Antibody Fv substitutions against a Serratia YafQ family toxin

The target was a type II toxin-antitoxin system YafQ family toxin from Serratia.

Target sequence, possibly one domain of the protein: MDYTSRFDKDWARYDKTGRHDMSLIQTVSALLVARQMIPAEYLDHPLTGEWSDNREMHLGGDFLLVYKIYEEKDLIMLVALGTHAELFK

Starting Fv, numbered sequentially along each chain: VH: QVQLVQSGAEVKKPGASVKVSCKASGYTSMFDVYHWVRQAPGQGLEWMGRIKPVNPNPKYAPRLQDRVTMTRDTSTSTVYMELSSLRSEDTAVYYCARDTLYRNLYWGQGTTVTVSS VL: DVVMTQSPLSLPVTLGQPASISCKSSQSLLDDEGDEDLNWFQQRPGQSPRRLIYWASDRASGVPDRFSGSGSGTDFTLKISRVEAEDVGVYYCMQDVQSPYTFGQGTRLEIK

Predicted complex (target, then binder):
């Protein structure tokens, strides 16, 4: 597993607001690393358009995790955090 | 709250290798980044590289990439830095630093490595 | 490599007076996300370094508000509004916009 510079900055920014449970991201990341099923409540699904090859999860309210799986590298990349408006979805 | 404890001081001859350990205690995260930074006597700070526990591909400063190896043992929350082909100019205090996604940066106490003939 | 140049290298200050340290980079530290990737560190005598500022102006946790950072592009400043005895040490700027990460040469702050 790895993460982008965008994800790193999104994390710090959203944690600073105090409005989001950042521990949920660690929980779902552990599930992804273990290749376990993502609970249905996270609404895990693929994205389209400019975000093709990316997936998103809902972490409560309008708070999204965007990630990508590189099957050929056996790598999960955490790409971004944000609202629908900020992520242009 | 979180401590980084480094291995003890080392005295080495030119051409030898040294391996410094850095053990994290307290709560750790899969997203932490461990940096190695050294400081020669009376000199400034030099970044050597970094390793992520969840990603086996460390990044090294180009000046050192042929001589430095960084590894981790996730079961003991320990990271390692090994520097080979030691020269007198490698005499320094070697620090590990743990950076978190919360922008908390924790430093080890430093490990003095002395290279003398 | 990005060269980081600090001035002054030695800074004697009277207790309770302000202090200011300049850092100039050989190229822009603005990243693709719009942040200035400039950090300030303090190293007290005989101690490990401590991060004071990240993203040019954001204070790290536990850092007193008498420390402030400013600047953009290639020109950055660390200010201490009122110097206290505990502020004695060496201050470093550091860029993490690109590898290898590089530090300035340091500014030694001393009390007159």
């Amino acid at each position: 597993m790895d993460y982008t510079s965008r994800f790193d900055k999104d994390w710090a920014r959203y944690d600073k607001t105090g409005r989001h449970d950042m521990s949920l991201i660690q929980t779902v990341s552990a599930l992804l690393v273990a290749r376990q099923m993502i609970p249905a409540e996270y609404l895990d699904h693929p994205l389209t358009g400019e975000w093709s090859d990316n997936r998103e999860m809902h972490l409560g309210g309008d708070f999204l995790l965007v990630y990508k799986i590189y099957e050929e590298k056996d790598l999960i990349m955490l790409v971004a955090l944000g609202t629908h408006a900020e992520l242009f979805k | 709250q979180v401590q980084l404890v480094q291995s003890g001081a080392e005295v080495k001859k030119p051409g030898a290798s040294v391996k410094v350990s850095c053990k994290a205690s307290g709560y750790t995260s899969m997203f932490d980044v461990y940096h190695w930074v050294r400081q020669a006597p009376g000199q400034g700070l030099e970044w050597m590289g970094r390793i992520k526990p969840v990603n086996p591909n460390p990044k090294y400063a180009p000046r050192l990439q042929d001589r430095v190896t960084m590894t981790r043992d996730t079961s003991t929350s320990t990271v390692y830095m090994e520097l080979s082909s030691l020269r007198s100019e490698d005499t320094a205090v070697y620090y590990c630093a743990r950076d978190t996604l919360y922008r908390n940066l924790y430093w080890g106490q430093g490990t003095t490595v002395t290279v003398s003939s | 490599d990005v060269v980081m140049t600090q001035s002054p290298l030695s800074l004697p200050v009277t207790l309770g007076q302000p202090a200011s340290i300049s850092c100039k980079s050989s190229q822009s530290l603005l990243d693709d996300e719009g942040d200035e990737d400039l950090n300030w560190f303090q190293q007290r005598p005989g101690q490990s370094p401590r991060r004071l500022i990240y993203w040019a102006s954001d204070r790290a946790s536990g850092v007193p508000d008498r420390f402030s950072g400013s600047g953009s592009g290639t020109d950055f400043t660390l200010k201490i509004s009122r110097v206290e005895a505990e502020d004695v040490g060496v201050y470093y700027c550091m860029q993490d916009v690109q590898s290898p990460y590089t530090f300035g040469q340091g500014t030694r702050l001393e009390i007159k």

All structures and binding outcomes described here were computed, and none was measured.

The first mutant, VL Y54->W, was predicted to be advantageous relative to the starting design. The tyrosine at this framework position only grazed target K16, whereas tryptophan packed against target A12 and K16. The larger ring probably covered the alanine methyl and the lysine's hydrocarbon stem more fully. Elsewhere, VH K52, Y102 and R103 gained packing with target Y3, M22 and A12, respectively, while VL D35 lost its salt bridge to target K9. This mutant became the parent, the design on which further substitutions were made.

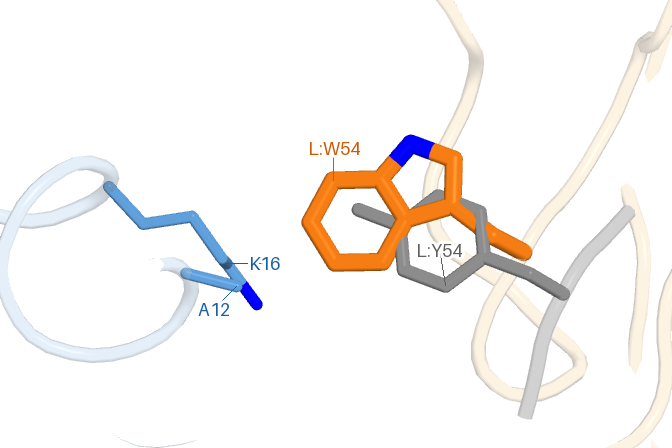
VL Y54->W is shown with the old side chain in gray, the new one in orange and target A12 and K16 in blue. Here and below, any dashes link polar atoms that lie close in one sampled model; only those that persist from model to model count as bonds in the text.

Combining VH L101->V with VL D31->M was predicted to be severely damaging. In the parent, the CDR-H3 leucine lay against target Y3, D8 and W11, and the CDR-L1 aspartate formed a salt bridge with target K9. The mutant could not be placed reliably on the target. Valine's shorter reach or the missing negative charge could have been responsible, and neither substitution was kept.

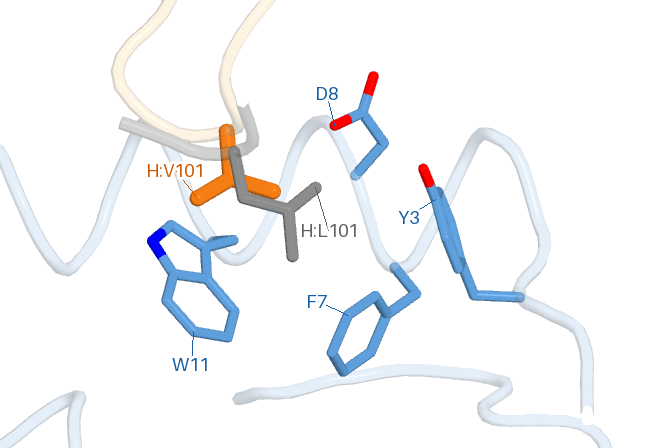
VH L101->V is shown with target Y3, F7, D8 and W11.

VH Y102->I together with VL W55->I gave a damaging prediction, so the parent stayed. The CDR-H3 tyrosine had contacted target W11, D15 and M22 and hydrogen-bonded to target Q26, while the CDR-L2 tryptophan had covered target K9, A12 and R13. Both flat rings gave way to smaller, branched side chains, but the modelled complex was too uncertain to show what either isoleucine did.

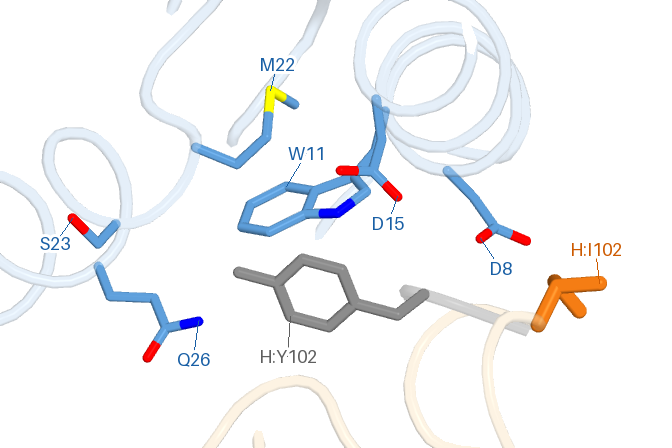
VH Y102->I, overlaid on the parent's pose, appears beside target W11, D15, M22 and Q26.

VH T100->Y was predicted to be damaging. This CDR-H3 threonine had no consistent contact with the target, and tyrosine reached target W11. Nearby VH Y102 meanwhile left target W11, D15 and M22 for target D8 and A12. The loop may have accommodated the extra bulk poorly, although the neighbour's shift was not necessarily the cause. Threonine was retained.

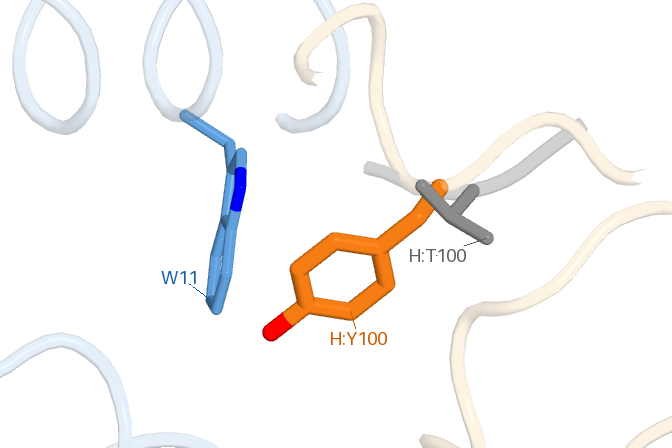
VH T100->Y is drawn next to target W11.

For VL D37->W, the predicted effect was severely damaging. The CDR-L1 aspartate had made a salt bridge with target K9, and no trustworthy bound arrangement emerged with tryptophan. A bulky neutral ring cannot balance the lysine's charge and may also have crowded the site. The substitution was dropped.

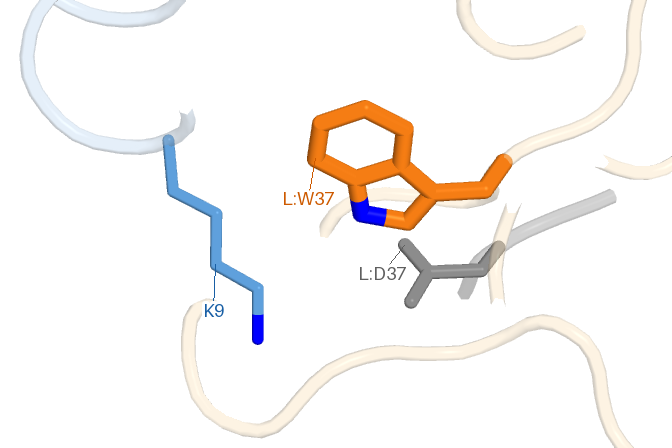
VL D37->W is shown with target K9.

VH Y102->Q was predicted to be advantageous and gave the new parent. Glutamine kept the packing against target W11 but gave up tyrosine's contacts with target D15 and M22 and its hydrogen bond to target Q26. VH S29 replaced VH Y27 as a hydrogen-bond partner of target Q26, VH F31 traded target W11 for target S29, and VH L101 lost its packing on target Y3. A flexible polar side chain may have suited this partly polar surface, but the contacts did not clearly explain the gain.

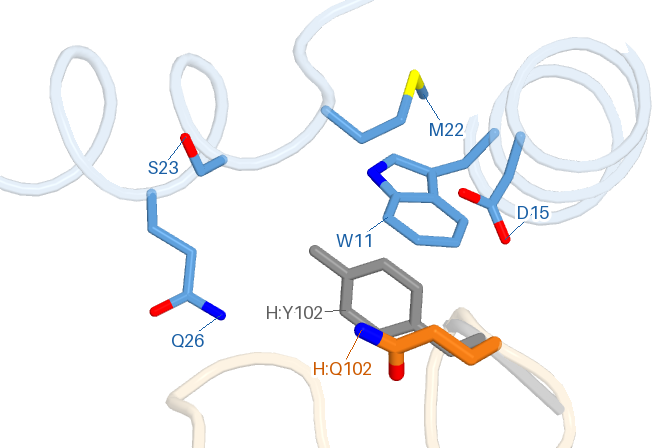
VH Y102->Q appears with target W11, D15, M22 and Q26.

The prediction for VH V33->A was damaging, and valine stayed. Either side chain at this CDR-H1 position only brushed target Y3. The hydrogen bond from VH S29 to target Q26 disappeared, as did VH Q102 packing on target W11, while VH F31 and L101 regained target W11 and Y3, respectively. Valine may have mattered more for supporting the surrounding loops than for touching the target.

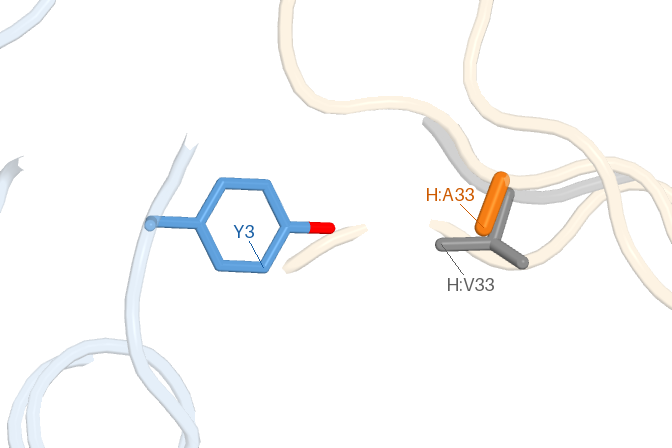
VH V33->A is drawn beside target Y3.

VL W55->M was predicted to be severely damaging. The parent's tryptophan rested on target K9 and A12, and the methionine mutant had no dependable placement. Methionine is also hydrophobic, so this helical surface probably called for the breadth and rigidity of the ring. That reading also fitted the earlier mutant with isoleucine here. Tryptophan was kept.

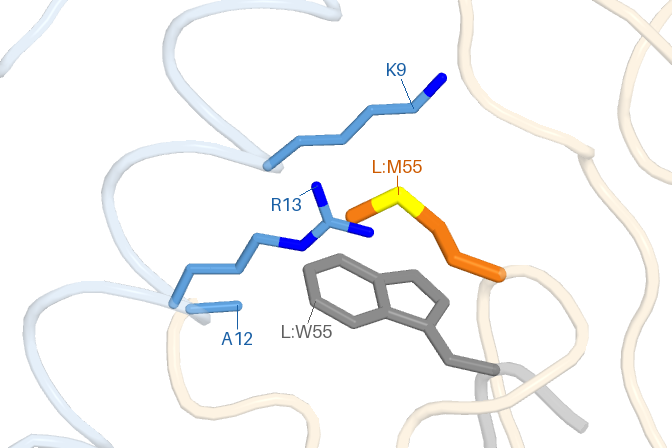
VL W55->M is shown with target K9, A12 and R13.

Made together, VH P53->M and VL D58->E were predicted to be advantageous, and both entered the parent. Neither proline nor methionine at the CDR-H2 position made lasting target contact. In CDR-L2, glutamate preserved the salt bridge to target K16 without aspartate's packing against it. VH V54 gained target Y3, and VH N55 moved its hydrogen bond from target D2 to the backbone of target M1. VH F31 returned from target S29 to target W11, on which VH Q102 no longer packed. Removing proline may have let CDR-H2 settle differently, or the longer acid may have met the lysine more comfortably, but neither substitution was tested alone.

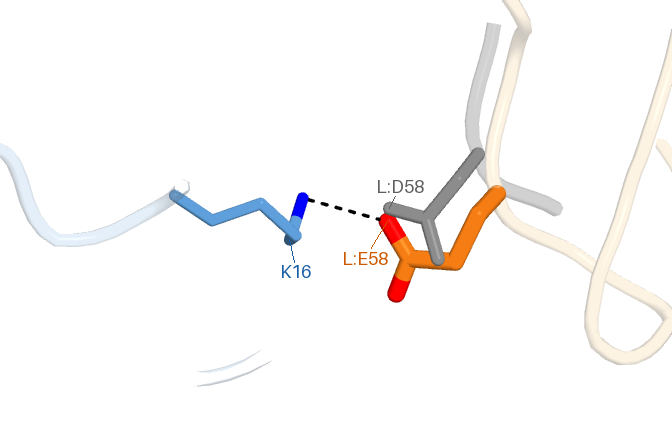
VL D58->E appears beside target K16.

VH T100->Y, made on this newer parent, was predicted to be damaging and was discarded. Tyrosine again reached target W11 where threonine had no stable contact, this time with no other contact changing. The contacts therefore left the penalty unexplained, although its recurrence suggested that a large ring fitted this position poorly.

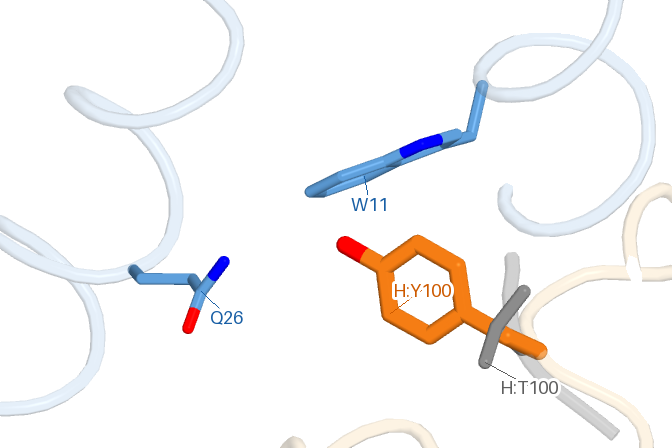
VH T100->Y is shown with target W11 and Q26.

A mutant carrying VH S29->G and VH N55->I was predicted to be severely damaging. Glycine lost the CDR-H1 serine's marginal contact with target Q26. Isoleucine still lay against target D2 but lacked asparagine's hydrogen bond to the target M1 backbone. VH K52 also lost its packing on target Y3 and its hydrogen bond to that residue's backbone, and VH V54 left target M1. CDR-H2 seemed to have loosened from the target's N-terminus, though glycine's flexibility could have contributed too. The parent was unchanged.

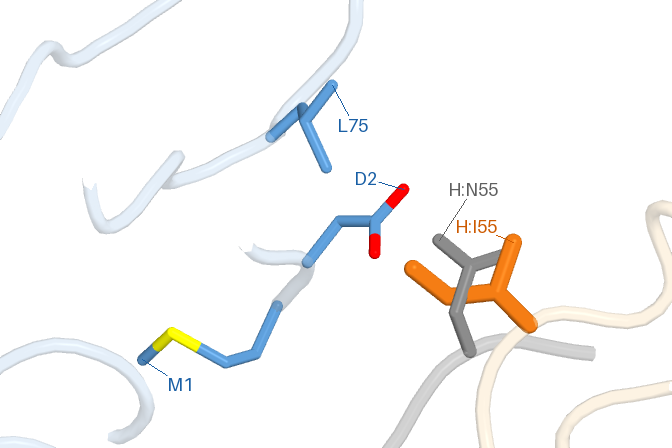
VH N55->I is drawn with target M1, D2 and L75.

VH R103->L came out as damaging in the prediction. The CDR-H3 arginine had formed a salt bridge with target D8 and packed against target A12. Leucine kept target A12 and added target D15, but could pair with neither acid's charge. Elsewhere, VH M30 gained packing on target Q26 and VL D31 lost packing on target K9. The added nonpolar contact apparently did not repay the lost salt bridge, and arginine was retained.

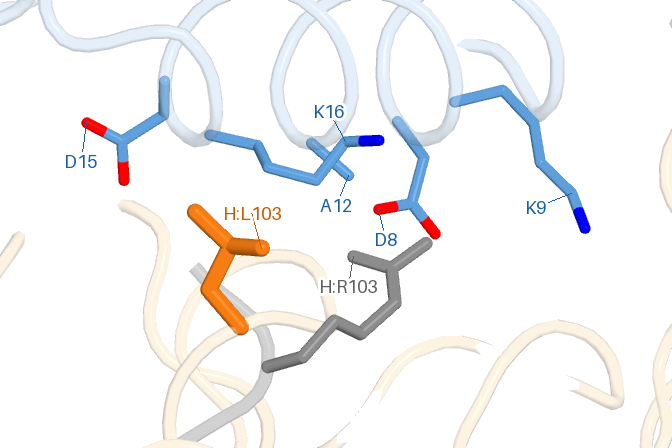
VH R103->L is shown with target D8, A12 and D15.

Pairing VH N55->V with VL E33->S was predicted to be damaging, and neither was carried forward. Valine, like isoleucine, kept target D2 but lost the hydrogen bond to target M1. In CDR-L1, serine retained target K9, gave up glutamate's packing on target R6 and gained a backbone hydrogen bond with target R13. VH Q102 replaced VH F31 against target W11, and VH L101 lost target Y3. The missing asparagine amide was a plausible cause, but its effect could not be separated from that of the VL substitution.

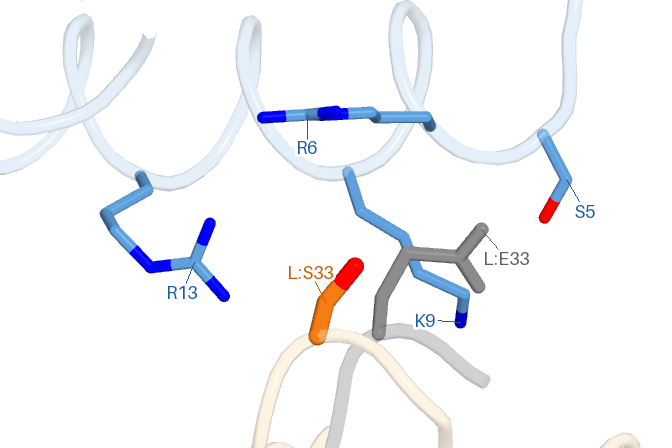
VL E33->S appears with target S5, R6, K9 and R13.

For VH R103->M with VL W54->E, the prediction was severely damaging. Methionine stayed against target A12 without arginine's salt bridge to target D8. Glutamate lost tryptophan's packing on target A12 and K16 and formed no lasting charge pair with that lysine. VL D35 gained packing and a salt bridge with target K9, while VL D31 lost its packing there. Losing a charge pair and an aromatic surface along the same helix probably outweighed the gains, and the parent stayed.

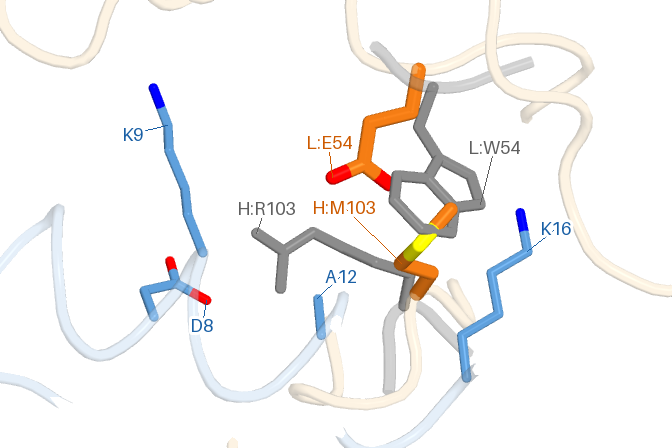
VH R103->M and VL W54->E are shown with target D8, K9, A12 and K16.

The reversion VH Q102->Y was predicted to be tolerated, with essentially no change from the parent. Glutamine by now only skimmed target W11 and D15, whereas tyrosine packed against both and against target M22. VH N55 switched its hydrogen bond from the target M1 backbone back to target D2. The extra packing brought no evident benefit, and glutamine's earlier advantage seemed to depend on the surrounding sequence. Glutamine remained in the parent.

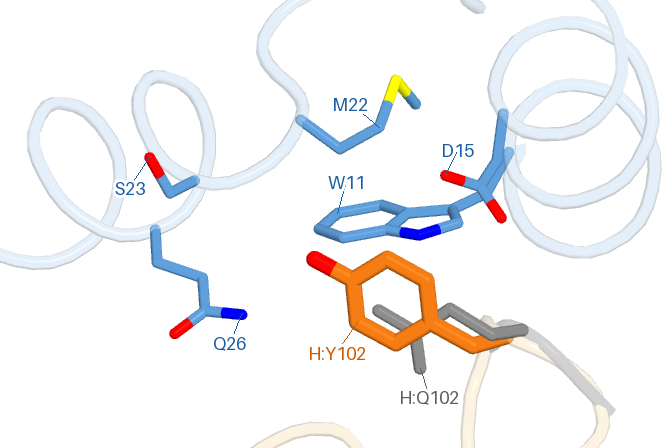
VH Q102->Y is drawn with target W11, D15, M22 and Q26.

VH N55->S plus VL D37->E was predicted to be damaging and was set aside. Serine, though polar, scarcely reached target M1 and D2, where asparagine had hydrogen-bonded and packed. Glutamate preserved the salt bridge to target K9, and VL D35 gained one, but VL D31 lost packing on that lysine and VH R103 lost target A12. Serine may have been too short, or the longer acid may have disturbed its neighbours.

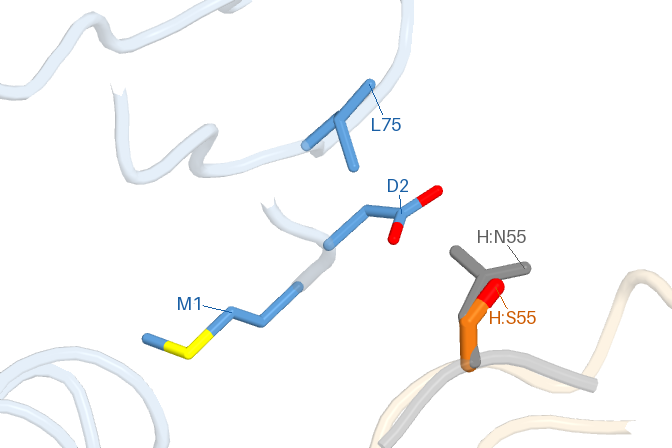
VH N55->S appears with target M1, D2 and L75.

VL S99->I was predicted to be tolerated, performing about as the parent did. Neither side chain at this CDR-L3 position engaged the target consistently, which probably explained the neutral result. Serine was kept.

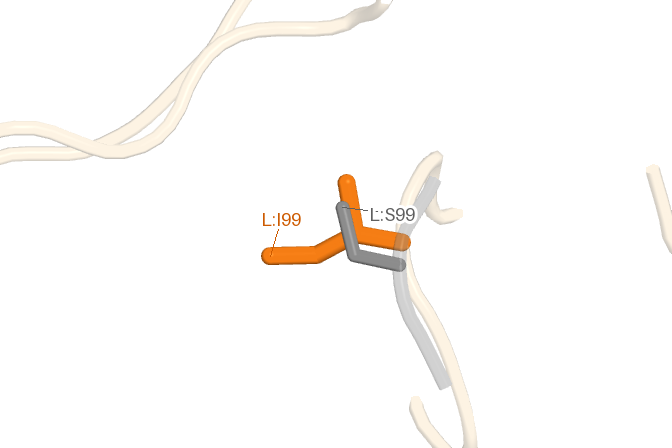
VL S99->I is shown with no target residue close enough to draw.

The best design carried VH P53->M, VH Y102->Q, VL Y54->W and VL D58->E. It was predicted to be far better than the starting Fv, with moderate confidence in its modelled interface.

Final sequence: VH: QVQLVQSGAEVKKPGASVKVSCKASGYTSMFDVYHWVRQAPGQGLEWMGRIKMVNPNPKYAPRLQDRVTMTRDTSTSTVYMELSSLRSEDTAVYYCARDTLQRNLYWGQGTTVTVSS VL: DVVMTQSPLSLPVTLGQPASISCKSSQSLLDDEGDEDLNWFQQRPGQSPRRLIWWASERASGVPDRFSGSGSGTDFTLKISRVEAEDVGVYYCMQDVQSPYTFGQGTRLEIK

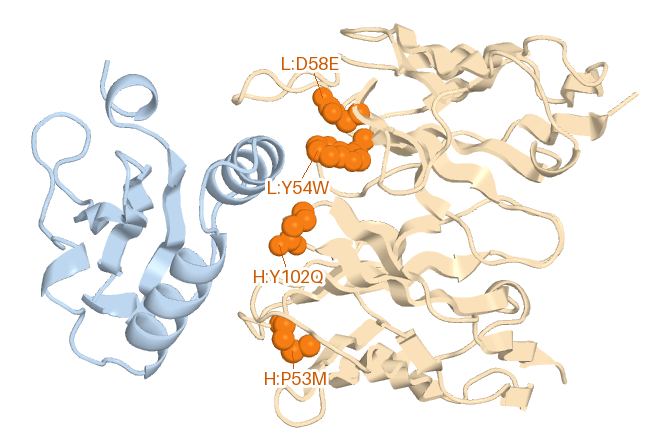
The whole final complex is shown with the target in pale blue, the binder in pale orange and the side chains that differ from the start as orange spheres.

Against this target, the predictions favored VL acids facing basic helical residues: VL D31 and D37 at target K9, VL D35 at target R13 and VL E58 at target K16. Beside them, they favored broad aromatic rings, VL W54 and W55, over target K9, A12 and K16. On VH, the preferred design paired a positive VH R103 with target D8 and set hydrophobic VH F31 and L101 against target Y3 and W11. It held the target's N-terminus through the charge of VH K52, the packing of VH V54 and the hydrogen-bonding amide of VH N55. VH position 102 accepted glutamine or tyrosine, and VL position 99 accepted serine or isoleucine.

The predictions disfavored tyrosine at VH 100, alanine at VH 33, leucine at VH 103, tryptophan at VL 37 and loss of the ring at VL 55. Every mutant that replaced VH N55, VH L101 or VL D31 also fared worse, though always with a second substitution present. Overall, the predictions favored keeping the central charge pairs and the VL aromatic surface over simply adding contacts.